A minibinder for the Anabaena calcium-binding protein CcbP

The target was CcbP, a calcium-binding protein from the cyanobacterium Anabaena, and the binder was a helical miniprotein of 69 residues.

Target sequence: MENKKIQQTNKSREKRIYDEIIVDCYDEIEQMMGWWYYLDNTLKFPFTAKCIKTKNISPLKIGETVKAIGMGALEDCESDMFVIIEWCGRKLGVPFAQLEPAKSHTQAGQVAEDWRYWSRH

Starting binder sequence: MKKSSKKERRKAVARIIKRLFGKLGLSKEDAEAVEKAEDVEEMLELLEEAEKKAKDKKFVRSLMKLLKQ

Computed backbone of the complex, before any changes:
């Protein structure tokens, strides 16, 4: 039951990704531009998020709450998607994959899961 | 991390504009002009004009910044 539900969710996720987010993209640069455009239009900045994984390039710890205020610059997102957060009175870019939007049952939460799924595979 | 070449970025910008022109508030003719640009300088000039009429000015500006790298 649980494995079948997970497989059905992933099929639905892949359909959104390939039919909408990166449709007609042929190379990695086009795919990342498609993702950037989609994220910029769907995440509804600003939003509250929680760190759910650590990354060597990021100071965030699991459980920390941050305010995401915008996408990282497109030219900085050729290899990963970064969002700009307010953290300790400063602004910095962190990998979007580190973050779970506080309202995870919304489109933002779905997109965050879609991005983590795509970036792993 | 590998960084794309200017040629690769120009081709990608042309293709993304061709795909998204309607959502960006641009005409098909605008997208075709960008695709036919002979070099980055011409493409940037066309994008500057496109930005003025675009619904999504932020994305068009972001593409221009990517090309200038």
């Amino acid at each position: 039951m649980e494995n079948k539900k997970i497989q059905q969710t992933n099929k639905s996720r892949e359909k959104r990704i390939y039919d909408e987010i990166i449709v007609d993209c042929y190379d990695e640069i086009e795919q990342m531009m498609g993702w950037w455009y989609y994220l910029d239009n769907t995440l509804k900045f600003p939003f509250t998020a929680k760190c759910i994984k650590t990354k060597n390039i990021s100071p965030l710890k699991i459980g920390e709450t941050v305010k995401a205020i915008g996408m990282g610059a497109l030219e900085d997102c050729e290899s990963d998607m970064f969002v700009i957060i307010e953290w300790c009175g400063r602004k910095l870019g962190v990998p979007f994959a580190q973050l779970e939007p506080a309202k995870s049952h919304t489109q933002a939460g779905q997109v965050a899961e879609d991005w983590r799924y795509w970036s792993r595979h | 991390m590998k960084k794309s070449s200017k040629k690769e970025r120009r081709k990608a910008v042309a293709r993304i504009i061709k795909r998204l022109f309607g959502k960006l508030g641009l005409s098909k003719e605008d997208a075709e002009a960008v695709e036919k640009a002979e070099d980055v300088e011409e493409m940037l000039e066309l994008l500057e004009e496109a930005e003025k009429k675009a619904k999504d000015k932020k994305f068009v500006r972001s593409l221009m910044k990517l090309l200038k790298q």

The site on CcbP was largely helical. It offered the nonpolar and aromatic side chains of I29, M33, W36, Y37 and L74, among acidic residues that included D24, D27, E30, D40, E75 and E78. The binder met it mainly with its first and fourth helices. Nothing was measured in the laboratory; every structure and outcome was computed.

Round 1 made R9→E and R15→F in the binder's first helix. R9 had grazed the target's E78, while R15 had lain against Y26 and formed a salt bridge with E30. Modeling suggested that the binder lost affinity, and the starting design remained the running best. F15 rested on the target's D24, C25 and E30 without the bridge, and E9 brought a negative charge near E78. Either change could have been costly on so acidic a surface.

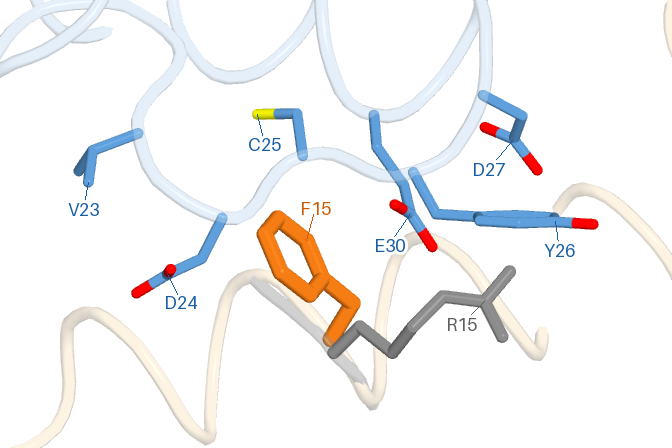
R15→F near the target's D24, C25, Y26 and E30, with the old side chain gray, the new one orange and target residues blue. These views use one predicted model apiece and draw its polar contacts as dashes; a bond that most other predictions lack is treated as absent in the text.

Round 2 combined L24→S in the first helix with K65→Y in the fourth. L24 had touched the target's Y37, and K65 its E75. As a result, much of the predicted affinity was lost, and the pair was dropped. No reliable pose emerged, so the cause was uncertain, though a nonpolar contact and a charge suited to E75 had both been removed.

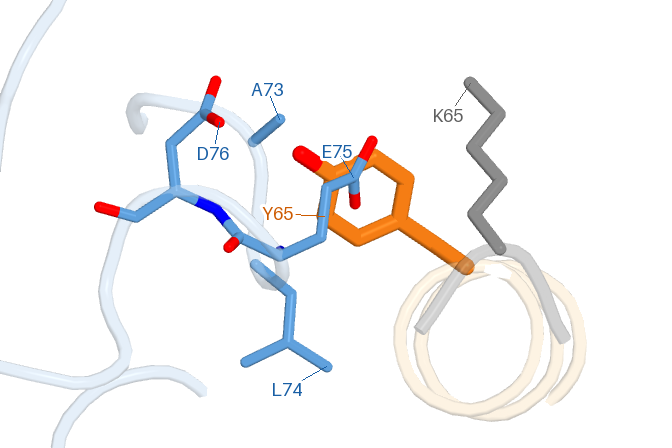
K65→Y near the target's L74 and E75, with the variant overlaid on the earlier pose.

Round 3 made L24→V, again at the contact with Y37, and S62→F in the fourth helix, where serine had sat against the target's W36 and L74. One would expect this variant to bind far more weakly than the running best, and it was set aside. It could not be placed with confidence. Phenylalanine may have been too bulky for the space, or valine too short to reach Y37.

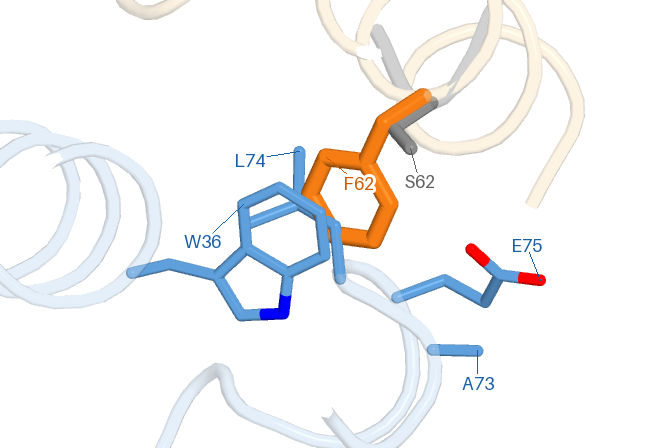
S62→F near the target's W36 and L74, with the variant overlaid on the earlier pose.

Round 4 made the single mutation I16→S, at a first-helix residue that had packed against the target's M33. Modeling suggested that the binder gained affinity, and this became the running best. S16 only brushed E30 and M33, but the binder's R19 gave up a hydrogen bond to the V23 backbone, met C25 and formed a salt bridge with E30. The smaller side chain may have left room for this pairing of charges.

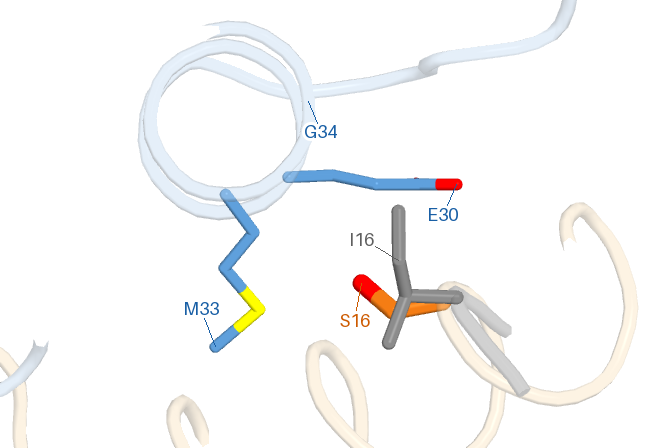
I16→S near the target's E30, M33 and G34.

Round 5 replaced that lightly touching serine through S16→E and added K65→R at the contact with the target's E75. The result was a predicted loss of affinity, so neither was kept. E16 packed on M33 and R65 gained a salt bridge to E75, but the binder's R19 lost its bridge to E30. A larger, acidic residue near E30 plausibly disturbed that pairing, although the two mutations were not separated.

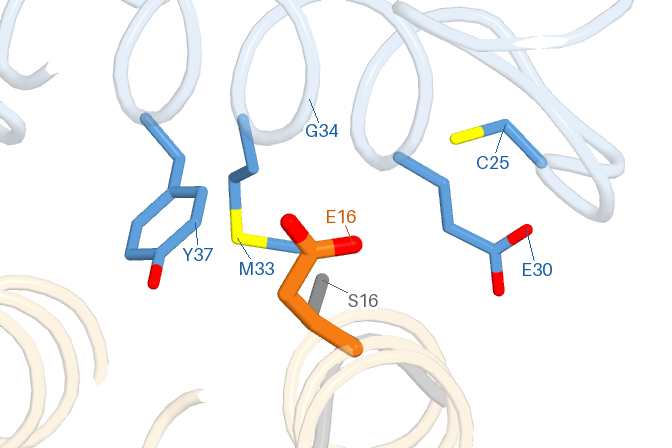
S16→E near the target's E30, M33 and Y37.

Round 6 brought together K3→P near the binder's N-terminus, R9→Y, A12→N and K65→Y. K3 and R9 had skimmed the target's E78, A12 had packed against I29 and M33, and K65 against E75. Much weaker binding would be expected of this variant, which was discarded. Without a credible pose no single cause stood out, but it had shed positive charges near acids and put a polar group against a nonpolar patch.

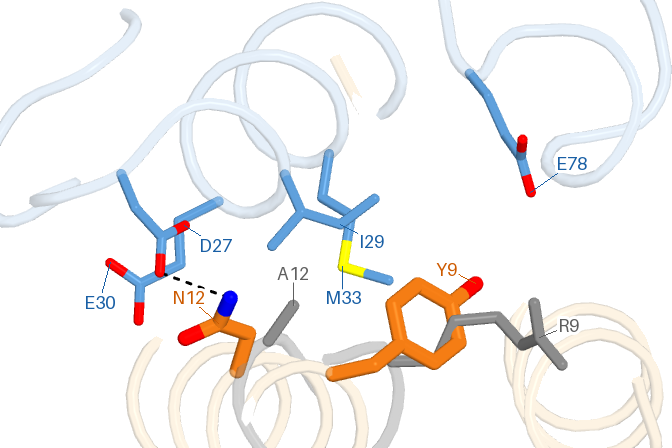
A12→N and R9→Y near the target's I29, M33 and E78.

Round 7 made R15→M, R19→E, L20→Y and K58→T. Both arginines had formed salt bridges with the target's E30, L20 had rested on Y37, and K58, in the fourth helix, had paired with D40. Modeling suggested a large loss of affinity, and the running best stood. The complex was too uncertain to read, but removing those bridges and adding an acid near E30 probably spoiled the match of charges.

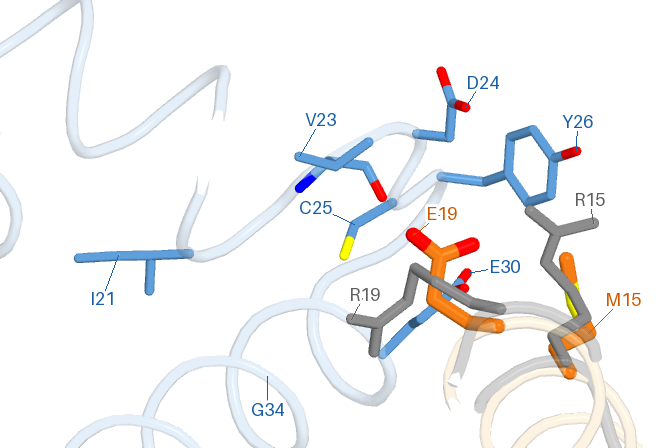
R19→E and R15→M near the target's D24, C25 and E30.

Round 8 tested D56→N in the loop before the fourth helix, where aspartate had made only glancing contact with the target's Y37 and N41. Predicted affinity was neither appreciably gained nor lost, and the mutation was not adopted. N56 packed on Y37 and hydrogen-bonded to N41, but these contacts seemed to add little.

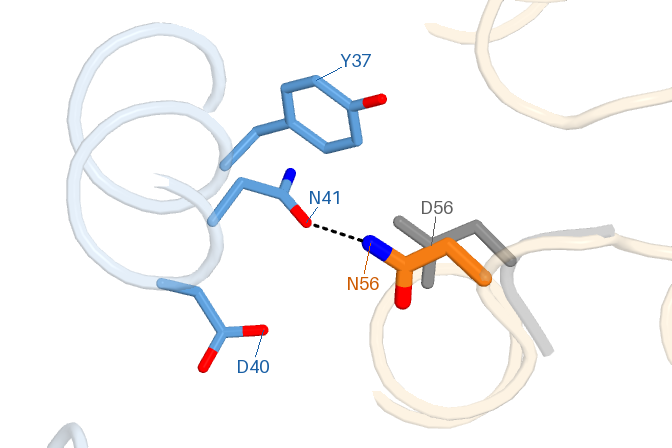
D56→N near the target's Y37, D40 and N41.

Round 9 paired L46→V in the third helix with L66→F in the fourth. L46 had made no lasting contact with the target, whereas L66 had touched M33 and E75. One would expect the variant to bind more tightly, and it became the running best. F66 spread over M33, L74, E75 and E78, and the binder's Q69 gained a hydrogen bond to E78. The broad ring probably filled this surface better, though V46, still away from the target, may have contributed indirectly.

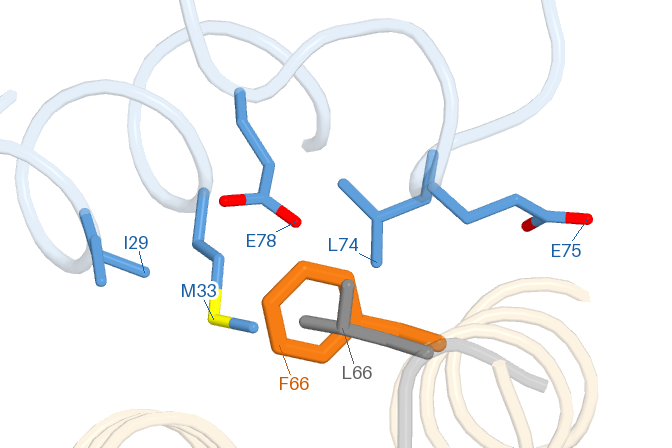
L66→F near the target's M33, L74, E75 and E78.

Round 10 made S62→A at the contact with the target's W36 and L74. Modeling suggested that the binder retained about the same affinity, and the running best was unchanged. Alanine touched the same residues, implying that the serine hydroxyl was dispensable.

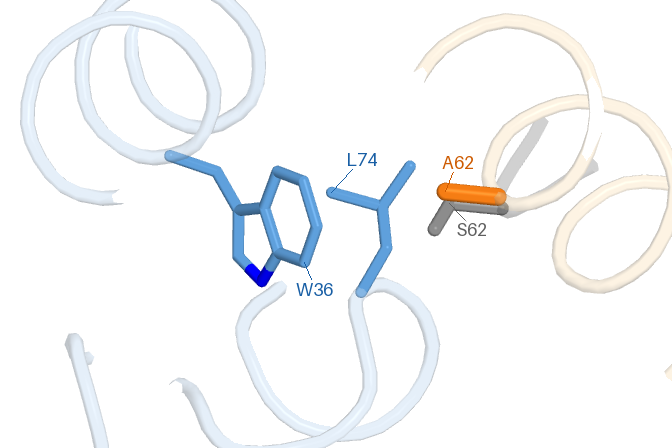
S62→A near the target's W36 and L74.

Round 11 combined R15→L, D56→N, S62→A and K68→A. R15 had packed on the target's Y26 and bridged to E30, D56 had lain loosely by Y37 and N41, S62 had met W36 and L74, and K68 had lacked a steady partner. As a result, predicted affinity was gained, and all four were carried forward. L15 settled against C25 and E30, while the binder's K11 formed salt bridges with D27 and E30, perhaps taking over the arginine's role. N56 and A62 touched the same residues as before and had each made little difference alone, and A68 stayed clear of the target. That pointed toward L15 without isolating it.

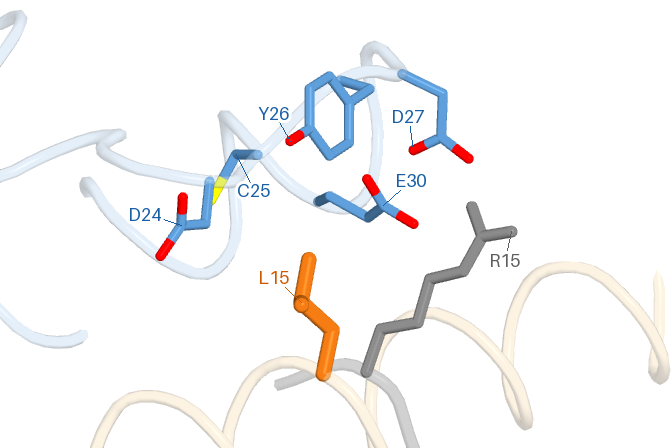
R15→L near the target's C25, Y26, D27 and E30.

Round 12 made S4→A, L15→R, V40→A and L63→I. In the N-terminal loop, S4 had touched the target's I29 and hydrogen-bonded to E78 through both backbone and side chain. L15 had packed on C25 and E30, L63 on M33, and the third helix's V40 on no target residue consistently. Weaker binding would be expected, and the set was rejected. A4 kept only the backbone bond, R15 returned to Y26 and E30 without a salt bridge, and K11 lost its bridges. These losses apparently outweighed the contact of I63 with L74 and a restored bridge from R19 to E30.

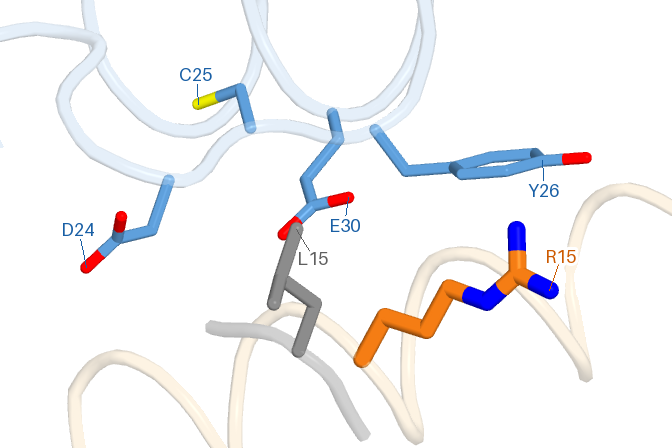
L15→R near the target's C25, Y26 and E30.

Round 13 made F59→V alone, in the fourth helix, where the ring had packed against the target's W36 and Y37. Modeling suggested that the binder lost much of its affinity, so phenylalanine stayed. The pose shifted, leaving V59 against E30 and M33 and parting the binder's K58 from D40. The ring had evidently helped fix the binder's position, which a short, branched side chain could not do.

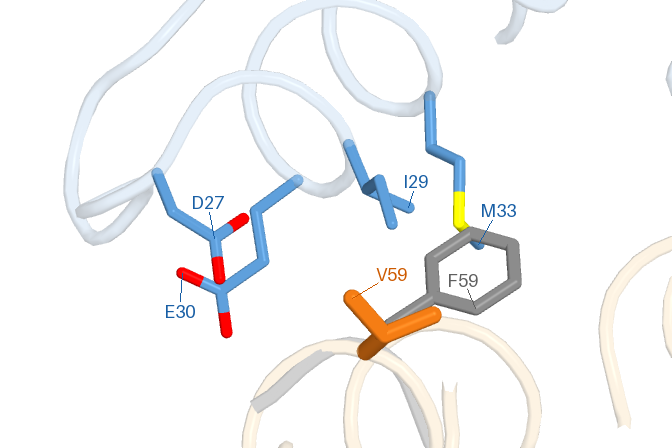
F59→V near the target's E30 and M33, with the old binder overlaid on the new pose.

Round 14 made A12→R, N56→V, F59→I and F66→I. A12 had touched the target's M33, N56 had brushed Y37 and N41, F59 had lain on W36 and Y37, and F66 had covered I29, M33, L74, E75 and E78. Predicted affinity fell steeply as a result, and none was kept. No dependable pose was found. Losing both rings was a likely cause, and arginine may also have crowded M33.

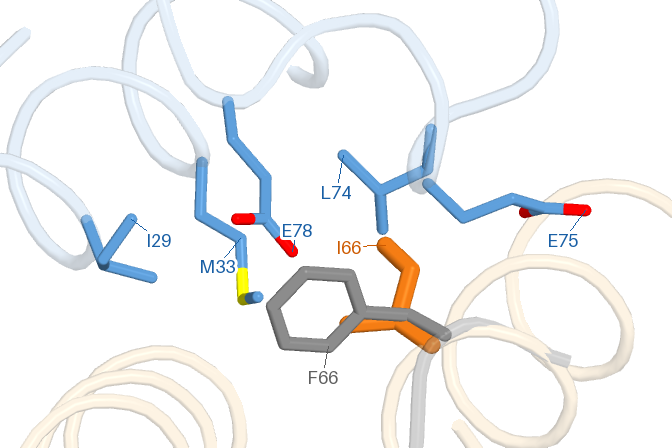
F66→I near the target's I29, M33 and L74, with the variant overlaid on the earlier pose.

Round 15 combined S4→A, V13→I, I17→V and A54→S. S4 had engaged the target's I29 and E78, V13 had grazed M33, and I17 and A54 had made no regular target contact. One would expect this variant to bind more weakly, and it was not retained. A4 lost the side-chain hydrogen bond to E78, and the binder's K3 lost its bond to the E75 backbone, while contacts at the other mutated positions were unchanged. As in round 12, the missing hydroxyl was a plausible but unproven cause.

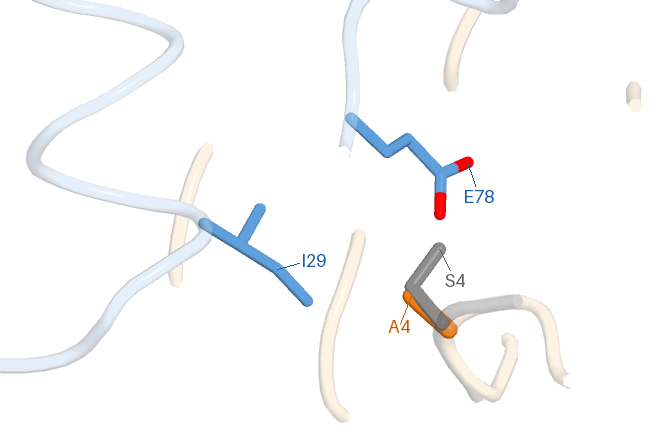
S4→A near the target's I29 and E78.

Round 16 made L20→Y and F59→S. Both original residues had packed on the target's Y37, and F59 also on W36. Modeling suggested a severe loss of affinity, and the running best stood. The variant had no convincing pose. Removal of the ring at 59 could have sufficed, given round 13, so the effect of tyrosine at 20 remained unknown.

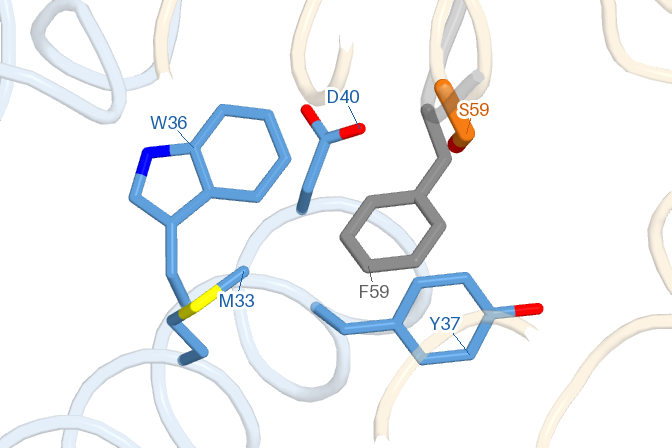
F59→S near the target's W36 and Y37, with the variant overlaid on the earlier pose.

The best design overall came from round 11 and carried R15→L, I16→S, L46→V, D56→N, S62→A, L66→F and K68→A. Its interface was modeled with confidence, and it was predicted to bind far better than the starting design.

Final binder sequence: MKKSSKKERRKAVALSIKRLFGKLGLSKEDAEAVEKAEDVEEMLEVLEEAEKKAKNKKFVRALMKFLAQ

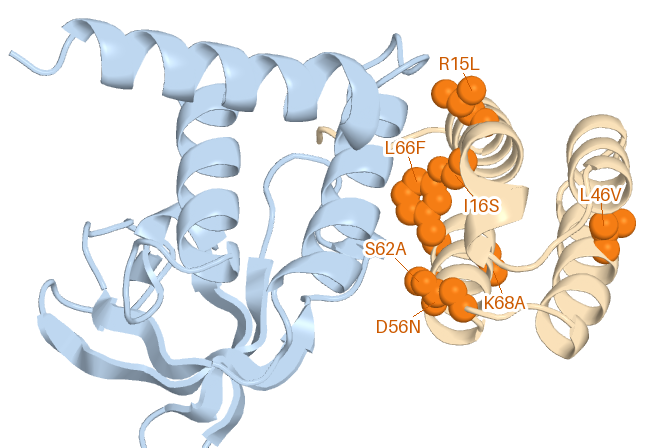
The final complex, with the target pale blue, the binder pale orange and side chains that differ from the start as orange spheres.

The predictions favored a binder that laid aromatic rings on CcbP's nonpolar surface and met its acids with charged and polar groups. The clearest requirement was phenylalanine at 59, against the target's W36 and Y37. Phenylalanine at 66, over M33 and L74, was favored too, with the binder's A12 and L63 on M33 and L20 on Y37 completing the packing. Small residues suited position 16, where serine outdid isoleucine, and position 62, where serine and alanine served equally.

Around this core, the best design used K11 against the target's D27 and E30, K58 against D40, R19 along the backbone of E20, I21 and V23, and S4 and Q69 as hydrogen-bond partners for E78. Leucine appeared to suit position 15, with K11 supplying the charge. The predictions argued against shrinking F59 and, less firmly because those mutations came in groups, against bulk at 12 or 62, loss of the hydroxyl at 4, and acidic side chains at 9, 16 or 19, close to the target's own negative charges.